Mutating a nanobody against a four helix bundle protein

The starting design is a nanobody that sits against the helices and loops of a four helix bundle protein from Fulvivirga sedimenti. All structures and binding effects described here are computed, and none has been measured.

Target sequence: MIEDKSLVGIKAKEFAIAAVRVYKNELLTKKEFIMSKQFLRSSTSIGANISEATGSYSRKDFSNKISIAYKEARESLYWLDLLHETGYITQTDFKALQETLVQINKMLFAILRSTHFGKAENKSTTDY

Starting nanobody: EVQLVESGGGLVQAGGSLRLSCVASGITISSNVLAWYRQPPGNERDWVATIAGTIIAYADSVKGRFTVSRDNAKNTLYLQMNSLEPEDTATYYCWDANNEIWGQGTLVTVSS

Predicted complex (target, then binder):
């Protein structure tokens, strides 16, 4: 039996749960309240936007919702890295969260491509 | 080597149904982002549907008539097409977004 661990919605929820636990166990106890709020907002928004995409009624709406989730995942990686580099998150928790987030980013990018194959960005690439 | 092989196409009357299959090898279908595309005669390939785990999205023109599913044990992606219209006439392709691999396609002709 092969469970689909690459299901982006499942992974995004797992990530959000882990982010909340890291907030409670490491960030809140160290009284870090500013970067933590940004991290938690972006981390929980990933799954919310993926969930909204499942209710989409157009290709554009679907792609927009997935694109927002992708941006939130990339923002979460930024805050995660910053919180780790400033000593608020342990190496073990950082690596686990980072690994999950990379998987989420890969899946979201693949989903975006799956709706746009063969259509070049309507942008000249001859600049610079 | 990753391969995708579509089958199940054919001639069908308007209002009819067909089920297309896409058998994958070299990948695990349940872990990848897969899509159905179609290319009407003389036109570009158009997106039909995407499946990524439990996320399934459809193009407006097929919503409510087409259903994507998969059988993980057979490593097979399906497209159930109901209430077919002549505008659904196309070569249907499955596509693996993770590896950027196309199948060879299967022709569906819907006659009025």
């Amino acid at each position: 039996m092969i469970e689909d661990k690459s299901l982006v919605g499942i992974k995004a929820k797992e990530f959000a749960i882990a982010a909340v636990r890291v907030y409670k166990n490491e960030l809140l106890t160290k009284k870090e309240f500013i970067m933590s709020k940004q991290f938690l907002r972006s981390s929980t928004s990933i799954g919310a936007n993926i969930s909204e995409a499942t209710g989409s009624y157009s290709r554009k709406d679907f792609s927009n919702k997935i694109s927002i989730a992708y941006k939130e995942a990339r923002e979460s990686l930024y805050w995660l890295d910053l919180l780790h580099e400033t000593g608020y998150i342990t190496q073990t928790d950082f690596k686990a969260l980072q690994e999950t987030l990379v998987q989420i980013n890969k899946m979201l990018f693949a989903i975006l491509r799956s709706t746009h194959f063969g259509k070049a960005e309507n942008k000249s690439t001859t600049d610079y | 080597e990753v391969q995708l092989v579509e089958s199940g196409g054919g001639l069908v009357q308007a209002g009819g149904s067909l089920r297309l299959s896409c058998v994958a090898s070299g990948i695990t279908i349940s872990s990848n982002v897969l899509a159905w595309y179609r290319q009407p005669p003389g036109n570009e390939r158009d997106w039909v549907a995407t499946i990524a785990g439990t996320i399934i999205a459809y193009a407006d023109s097929v919503k409510g008539r087409f259903t994507v599913s998969r059988d993980n044990a057979k490593n097979t992606l399906y497209l159930q097409m109901n209430s077919l219209e002549p505008e659904d006439t196309a070569t249907y392709y499955c596509w693996d977004a993770n590896n950027e691999i196309w199948g060879q396609g299967t022709l569906v002709t819907v006659s009025s």

Numbering runs sequentially along each chain, without an antibody scheme. Residues belong to the nanobody unless marked as the target's.

Framework residues Tyr37, Trp47 and Trp102 join Val33 (CDR1), Thr50 and Ala52 (CDR2), and Trp95, Ala97 and Glu100 (CDR3) to cover the target stretch from Ala110 to Phe117. In CDR2, Ile55 rests on target Ile50, Thr54 and Phe62. Framework Arg70 forms a salt bridge with target Asp4. This design is the first baseline.

1. What does p.Gly53Ile do in CDR2, where the glycine grazes target Asp4? Predicted affinity falls sharply, and the baseline stays. No reliable binding pose emerges. The site may lack room for a side chain, or the loop may need glycine's backbone freedom.

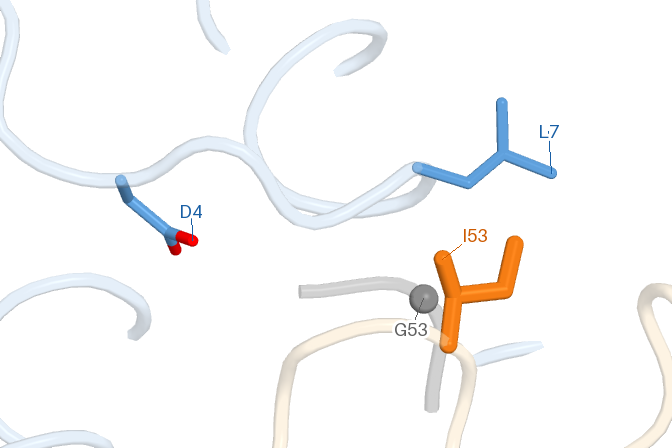
p.Gly53Ile near target Asp4 and Leu7, with the old residue gray, the new one orange and the target's residues blue. In every panel, a dashed line is a polar contact in that particular model; some don't hold up in repeat predictions, and the text doesn't count them.

2. Ser31 in CDR1 just reaches target Met107, so how does p.Ser31Asp fare? The calculation favors it, making it the new baseline. Asp31 only brushes target Leu7, and the contacts do not explain the gain.

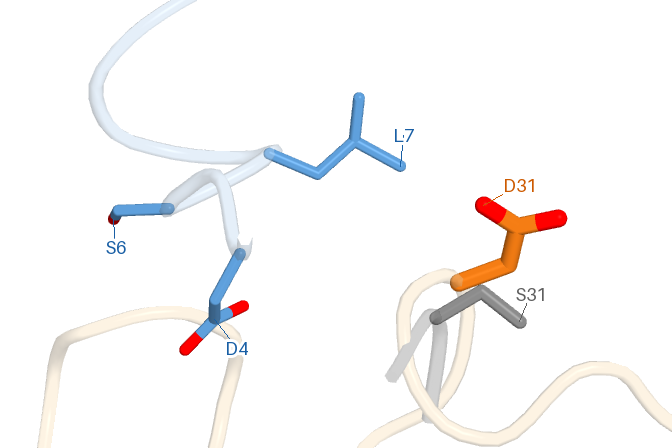
p.Ser31Asp with target Asp4, Ser6 and Leu7.

3. What follows from p.Ser30Asp and p.Ala57Gln, given that Ser30 in CDR1 has no lasting contact and Ala57 in CDR2 lies against target Phe62? The pair is expected to reduce affinity and is dropped. The pose becomes uncertain. Glutamine may crowd the target's ring, though either mutation could be responsible.

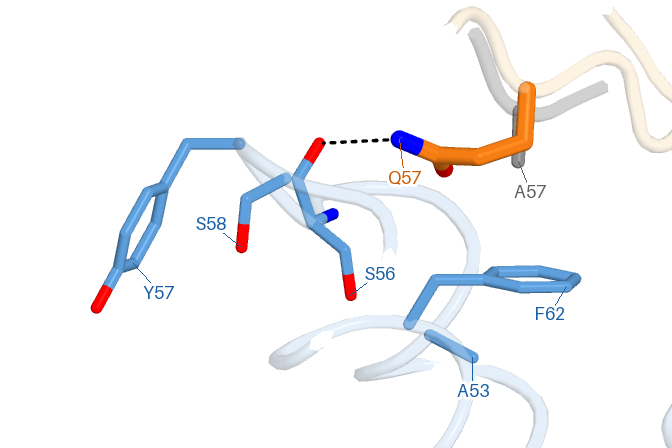
p.Ala57Gln with target Ala53, Tyr57 and Phe62.

4. Val33 meets target Ala110 and Ile111, while Ile55 meets target Phe62. What happens with p.Val33Leu and p.Ile55Gly? Predicted affinity falls steeply, so neither is kept. No dependable pose is found, perhaps because leucine overfills one hydrophobic site or glycine empties the other.

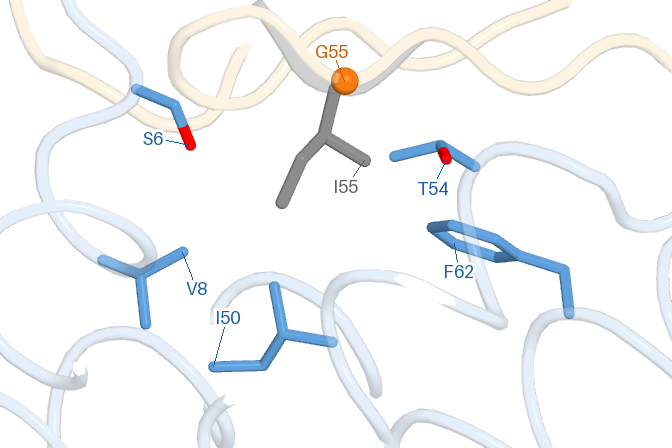
p.Ile55Gly, overlaid on the earlier design's pose, with target Ile50, Thr54 and Phe62.

5. How do p.Thr54Asp and p.Asn98Leu fare, when Thr54 in CDR2 rests on target Asp4 and Lys5, and Asn98 in CDR3 skims target Ala110? Predicted affinity rises, and both enter the baseline. Asp54 makes a salt bridge with target Lys5 and hydrogen bonds to the target backbone at Asp4 and Ser6. Leu98 settles against target Lys106 and Ala110, and Asp31 against target Leu7. Charge pairing and added nonpolar contact may both contribute.

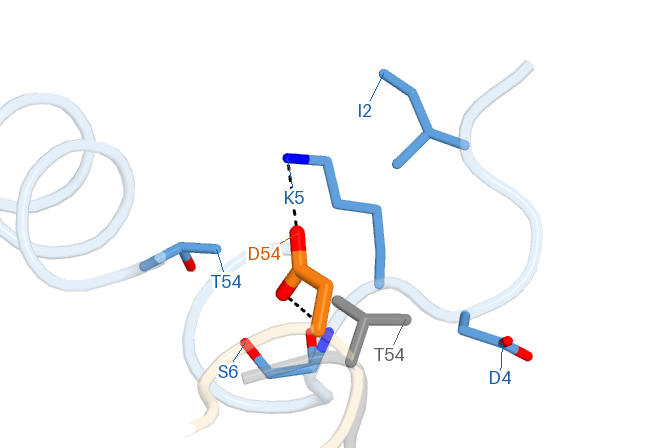
p.Thr54Asp with target Asp4, Lys5 and Ser6.

6. Val33 covers target Ala110 and Ile111, and Leu98 covers target Lys106 and Ala110. What of p.Val33Ala with p.Leu98Ile? The calculation disfavors them, and the baseline holds. Ala33 keeps both partners, but Ile98 loses target Lys106. Tyr37 and Asp54 lose hydrogen bonds to target His116 and Asp4, respectively, and Ile55 leaves target Ser6. The altered shapes may shift the whole fit.

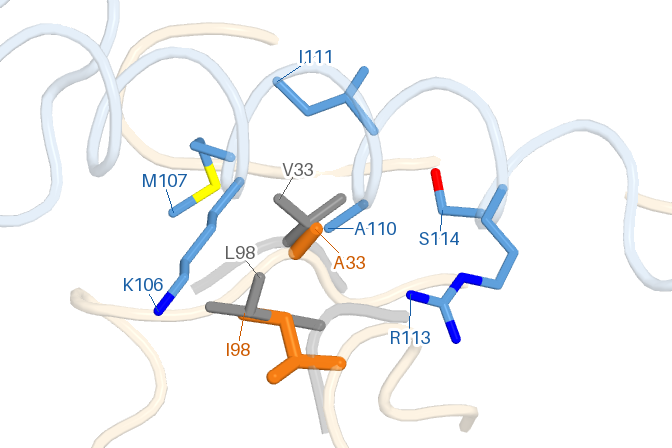
p.Val33Ala and p.Leu98Ile with target Lys106, Ala110 and Ile111.

7. With Asp31 against target Leu7 and Ile55 against target Ser6 and Phe62, what do p.Asp31Leu and p.Ile55Lys bring? They are expected to reduce affinity greatly and are discarded. The nanobody cannot be placed reliably. Burying lysine's charge in a largely nonpolar patch is one plausible cause.

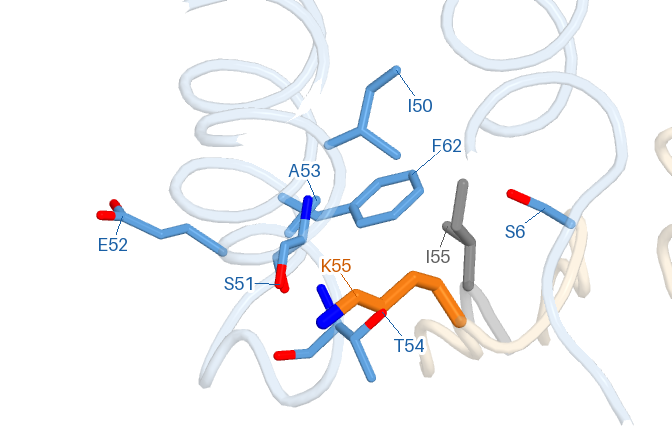
p.Ile55Lys, overlaid on the earlier design's pose, with target Ser6, Ile50 and Phe62.

8. Gly53 skirts target Asp4 through Ser6, Ile55 contacts target Ser6 and Phe62, and Leu98 contacts target Lys106 and Ala110. How do p.Gly53Asp, p.Ile55Val and p.Leu98Asn combine? They are strongly disfavored by the calculation and not retained. No clear pose results. Losing the glycine may suffice, as in round 1, but reduced nonpolar contact could add to the cost.

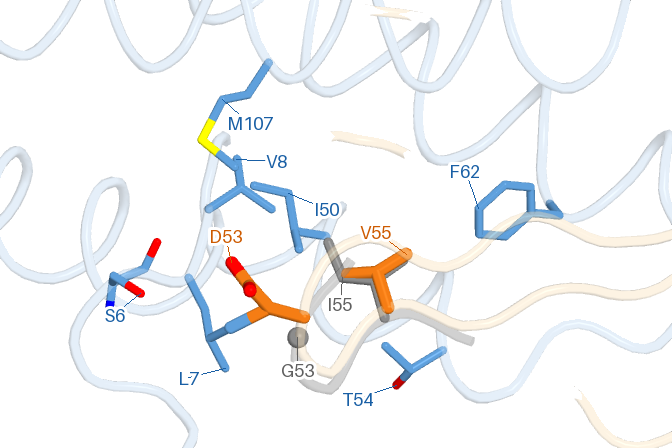
p.Ile55Val and p.Gly53Asp with target Ser6, Leu7, Ile50 and Phe62.

9. What comes of p.Ser30Arg and p.Ile55Leu, where Ser30 grazes target Leu7 and Ile55 lies on target Ser6 and Phe62? They are expected to enhance affinity and join the baseline. Arg30 hydrogen bonds to the backbone of target Glu3. Leu55 keeps the isoleucine's partners and adds target Ile50, Ala53, Thr54 and Ile66. Leucine branches farther from the backbone and may fit these helices better, although its effect is not isolated.

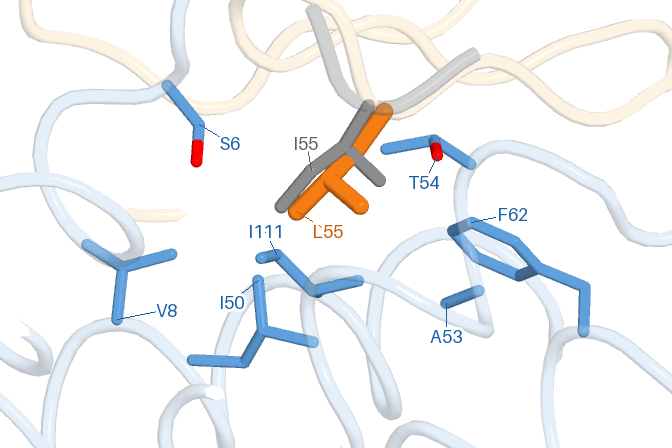
p.Ile55Leu with target Ile50, Ala53, Thr54 and Phe62.

10. Asp31 leans on target Leu7, and Leu55 fills the patch around target Phe62. What if p.Asp31Ser and p.Leu55Ile restore the original residues? Predicted affinity falls, so the baseline stands. Ser31 scarcely reaches target Leu7, and Ile55 gives up target Ala53, Thr54 and Ile66. Looser packing at both sites is a likely reason.

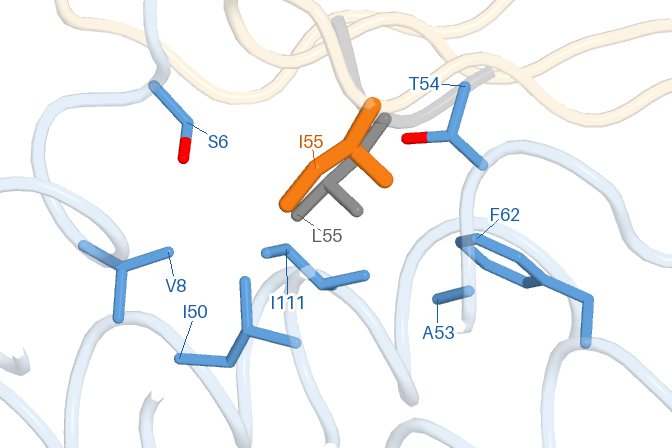
p.Leu55Ile with target Ile50, Ala53, Thr54 and Phe62.

11. What does p.Asp31Asn do alone, at the contact with target Leu7? Predicted affinity is about the same, and the baseline keeps Asp31. Asparagine preserves the contact, suggesting that shape matters more than charge here.

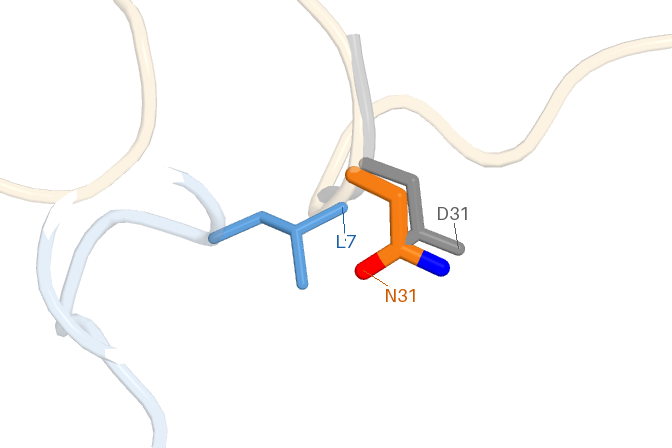
p.Asp31Asn beside target Leu7.

12. How do p.Leu55Trp and p.Leu98Phe fare, replacing the leucines in the target's Phe62 patch and on target Lys106 and Ala110? The calculation heavily disfavors the pair, which is set aside. It yields no trustworthy pose, possibly because one or both aromatic side chains are too bulky.

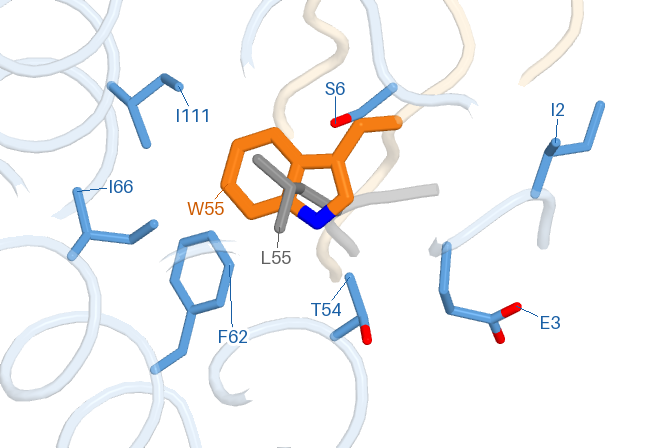
p.Leu55Trp with target Thr54, Phe62 and Ile66.

13. Val33 sits on target Ala110 and Ile111, and Gly53 lightly touches target Asp4 through Ser6. What follows p.Val33Ile and p.Gly53Trp? Predicted affinity falls far below that of the baseline, which stays. Ile33 adds target Met107, and Trp53 contacts target Ser6, Leu7, Val8 and Met107. However, Asp54 loses its salt bridge and Asp31 leaves target Leu7. The added bulk seems to make contacts at its neighbors' expense.

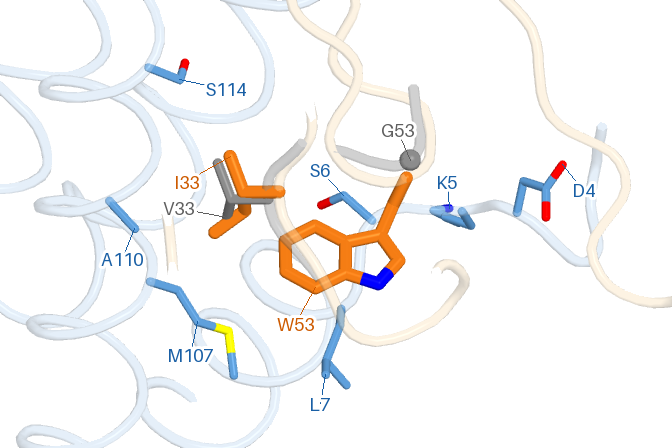
p.Val33Ile and p.Gly53Trp with target Ser6, Leu7, Met107 and Ala110.

14. What is the effect of p.Leu98Ile and p.Glu100Asp, when Leu98 touches target Lys106 and Ala110, and Glu100 forms a salt bridge with target Arg113? Predicted affinity hardly moves, and neither is adopted. Asp100 retains the salt bridge, while Ile98 again loses target Lys106. This hints that Ala33 was the costlier mutation in round 6.

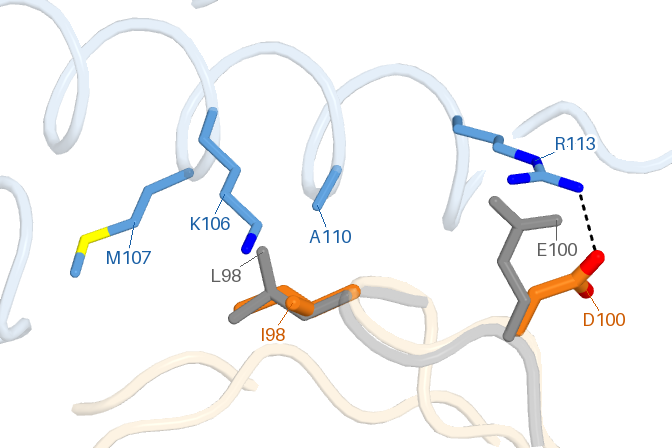
p.Leu98Ile and p.Glu100Asp with target Lys106, Ala110 and Arg113.

15. Arg30 bonds to the backbone of target Glu3, Asp54 engages target Asp4 through Ser6 and Thr54, and Tyr58 in CDR2 brushes target Arg59. What do p.Arg30Tyr, p.Asp54Ser and p.Tyr58Leu do? They are expected to reduce affinity and are left out. Tyr30 and Ser54 both hydrogen bond to the target backbone at Lys5, while Leu58 has no stable partner. Serine cannot replace the salt bridge, which may explain part of the decline.

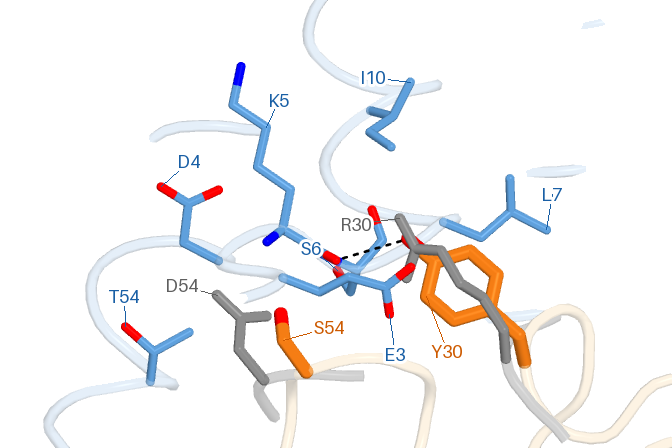
p.Asp54Ser and p.Arg30Tyr with target Glu3, Asp4, Lys5 and Ser6.

16. How do p.Arg30Leu, p.Asp31Asn and p.Glu100Asp fare, where the old residues engage target Glu3, Leu7 and Arg113, respectively? Predicted affinity rises, and all three pass into the baseline. Leu30 lies against target Asp4, and Asn31 stays on target Leu7. Asp100 now only grazes target Arg113, and Trp47, Leu55 and Ala97 also lose some contact. The neutral rounds 11 and 14 point tentatively to Leu30, but the contacts do not account for the gain.

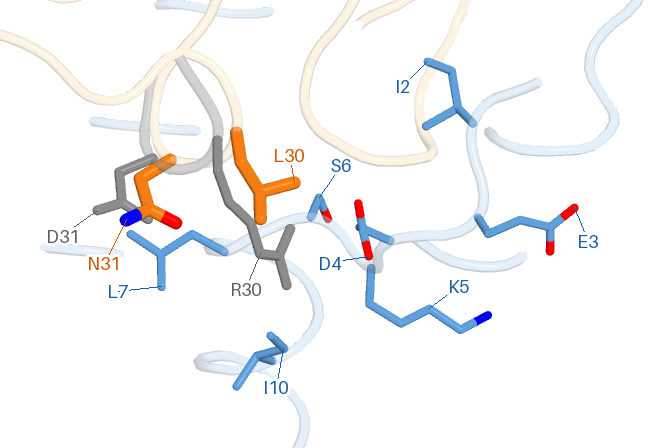
p.Arg30Leu and p.Asp31Asn with target Glu3, Asp4 and Leu7.

17. Gly53 borders target Asp4 through Ser6, a loop that Asp54 holds by hydrogen bonds and a salt bridge. What results from p.Gly53Tyr and p.Asp54Leu? Predicted affinity falls sharply, leaving the baseline unchanged. Tyr53 reaches target Leu7 and Ile10, but Leu54 merely skims target Thr54. Arg70 loses its salt bridge with target Asp4, and Asn31 leaves target Leu7. The pair appears to dismantle the polar network around this loop.

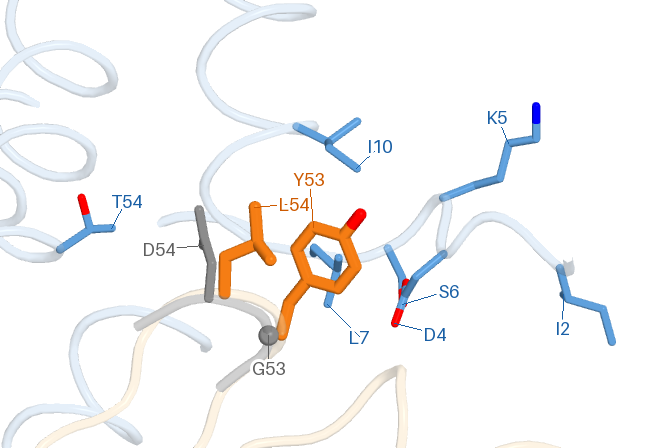
p.Asp54Leu and p.Gly53Tyr with target Asp4, Lys5, Leu7, Ile10 and Thr54.

The best design overall comes from round 16 and carries p.Ser30Leu, p.Ser31Asn, p.Thr54Asp, p.Ile55Leu, p.Asn98Leu and p.Glu100Asp. The calculation strongly favors it over the start and models its interface with confidence.

Final nanobody: EVQLVESGGGLVQAGGSLRLSCVASGITILNNVLAWYRQPPGNERDWVATIAGDLIAYADSVKGRFTVSRDNAKNTLYLQMNSLEPEDTATYYCWDALNDIWGQGTLVTVSS

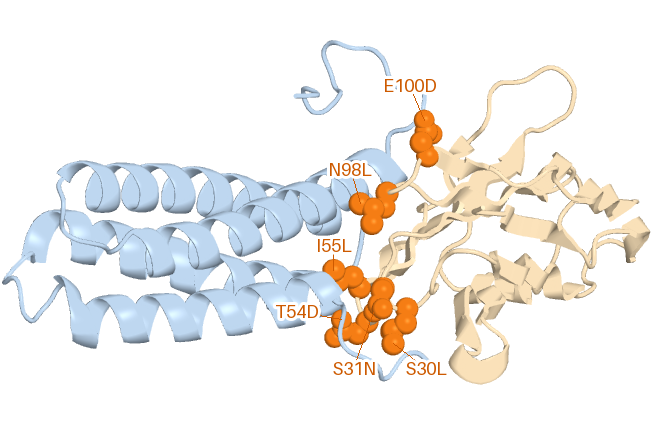
The final complex, with the target pale blue, the nanobody pale orange and side chains that differ from the start as orange spheres.

Against this target, the predictions favor a binder that covers the target's Ala110 to Phe117 stretch, fills its Phe62 patch and holds its Asp4 to Ser6 loop. The aromatic Tyr37, Trp47, Trp95 and Trp102 line the first region along with Thr50, though none was varied. Beside them, the favored designs have valine at 33 and a medium aliphatic residue at 98. The patch appears to suit leucine at 55, with a small alanine at 57. The loop seems to call for glycine at 53, aspartate at 54 and Arg70, flanked by aspartate or asparagine at 31 and, tentatively, leucine at 30. A salt bridge from position 100 looks dispensable.

The clearest thing to avoid is a side chain at 53, since every variant with one has much lower predicted affinity. Smaller, charged or aromatic residues at 55 and the loss of Asp54 are also disfavored by the calculation, although each was tried only alongside other mutations.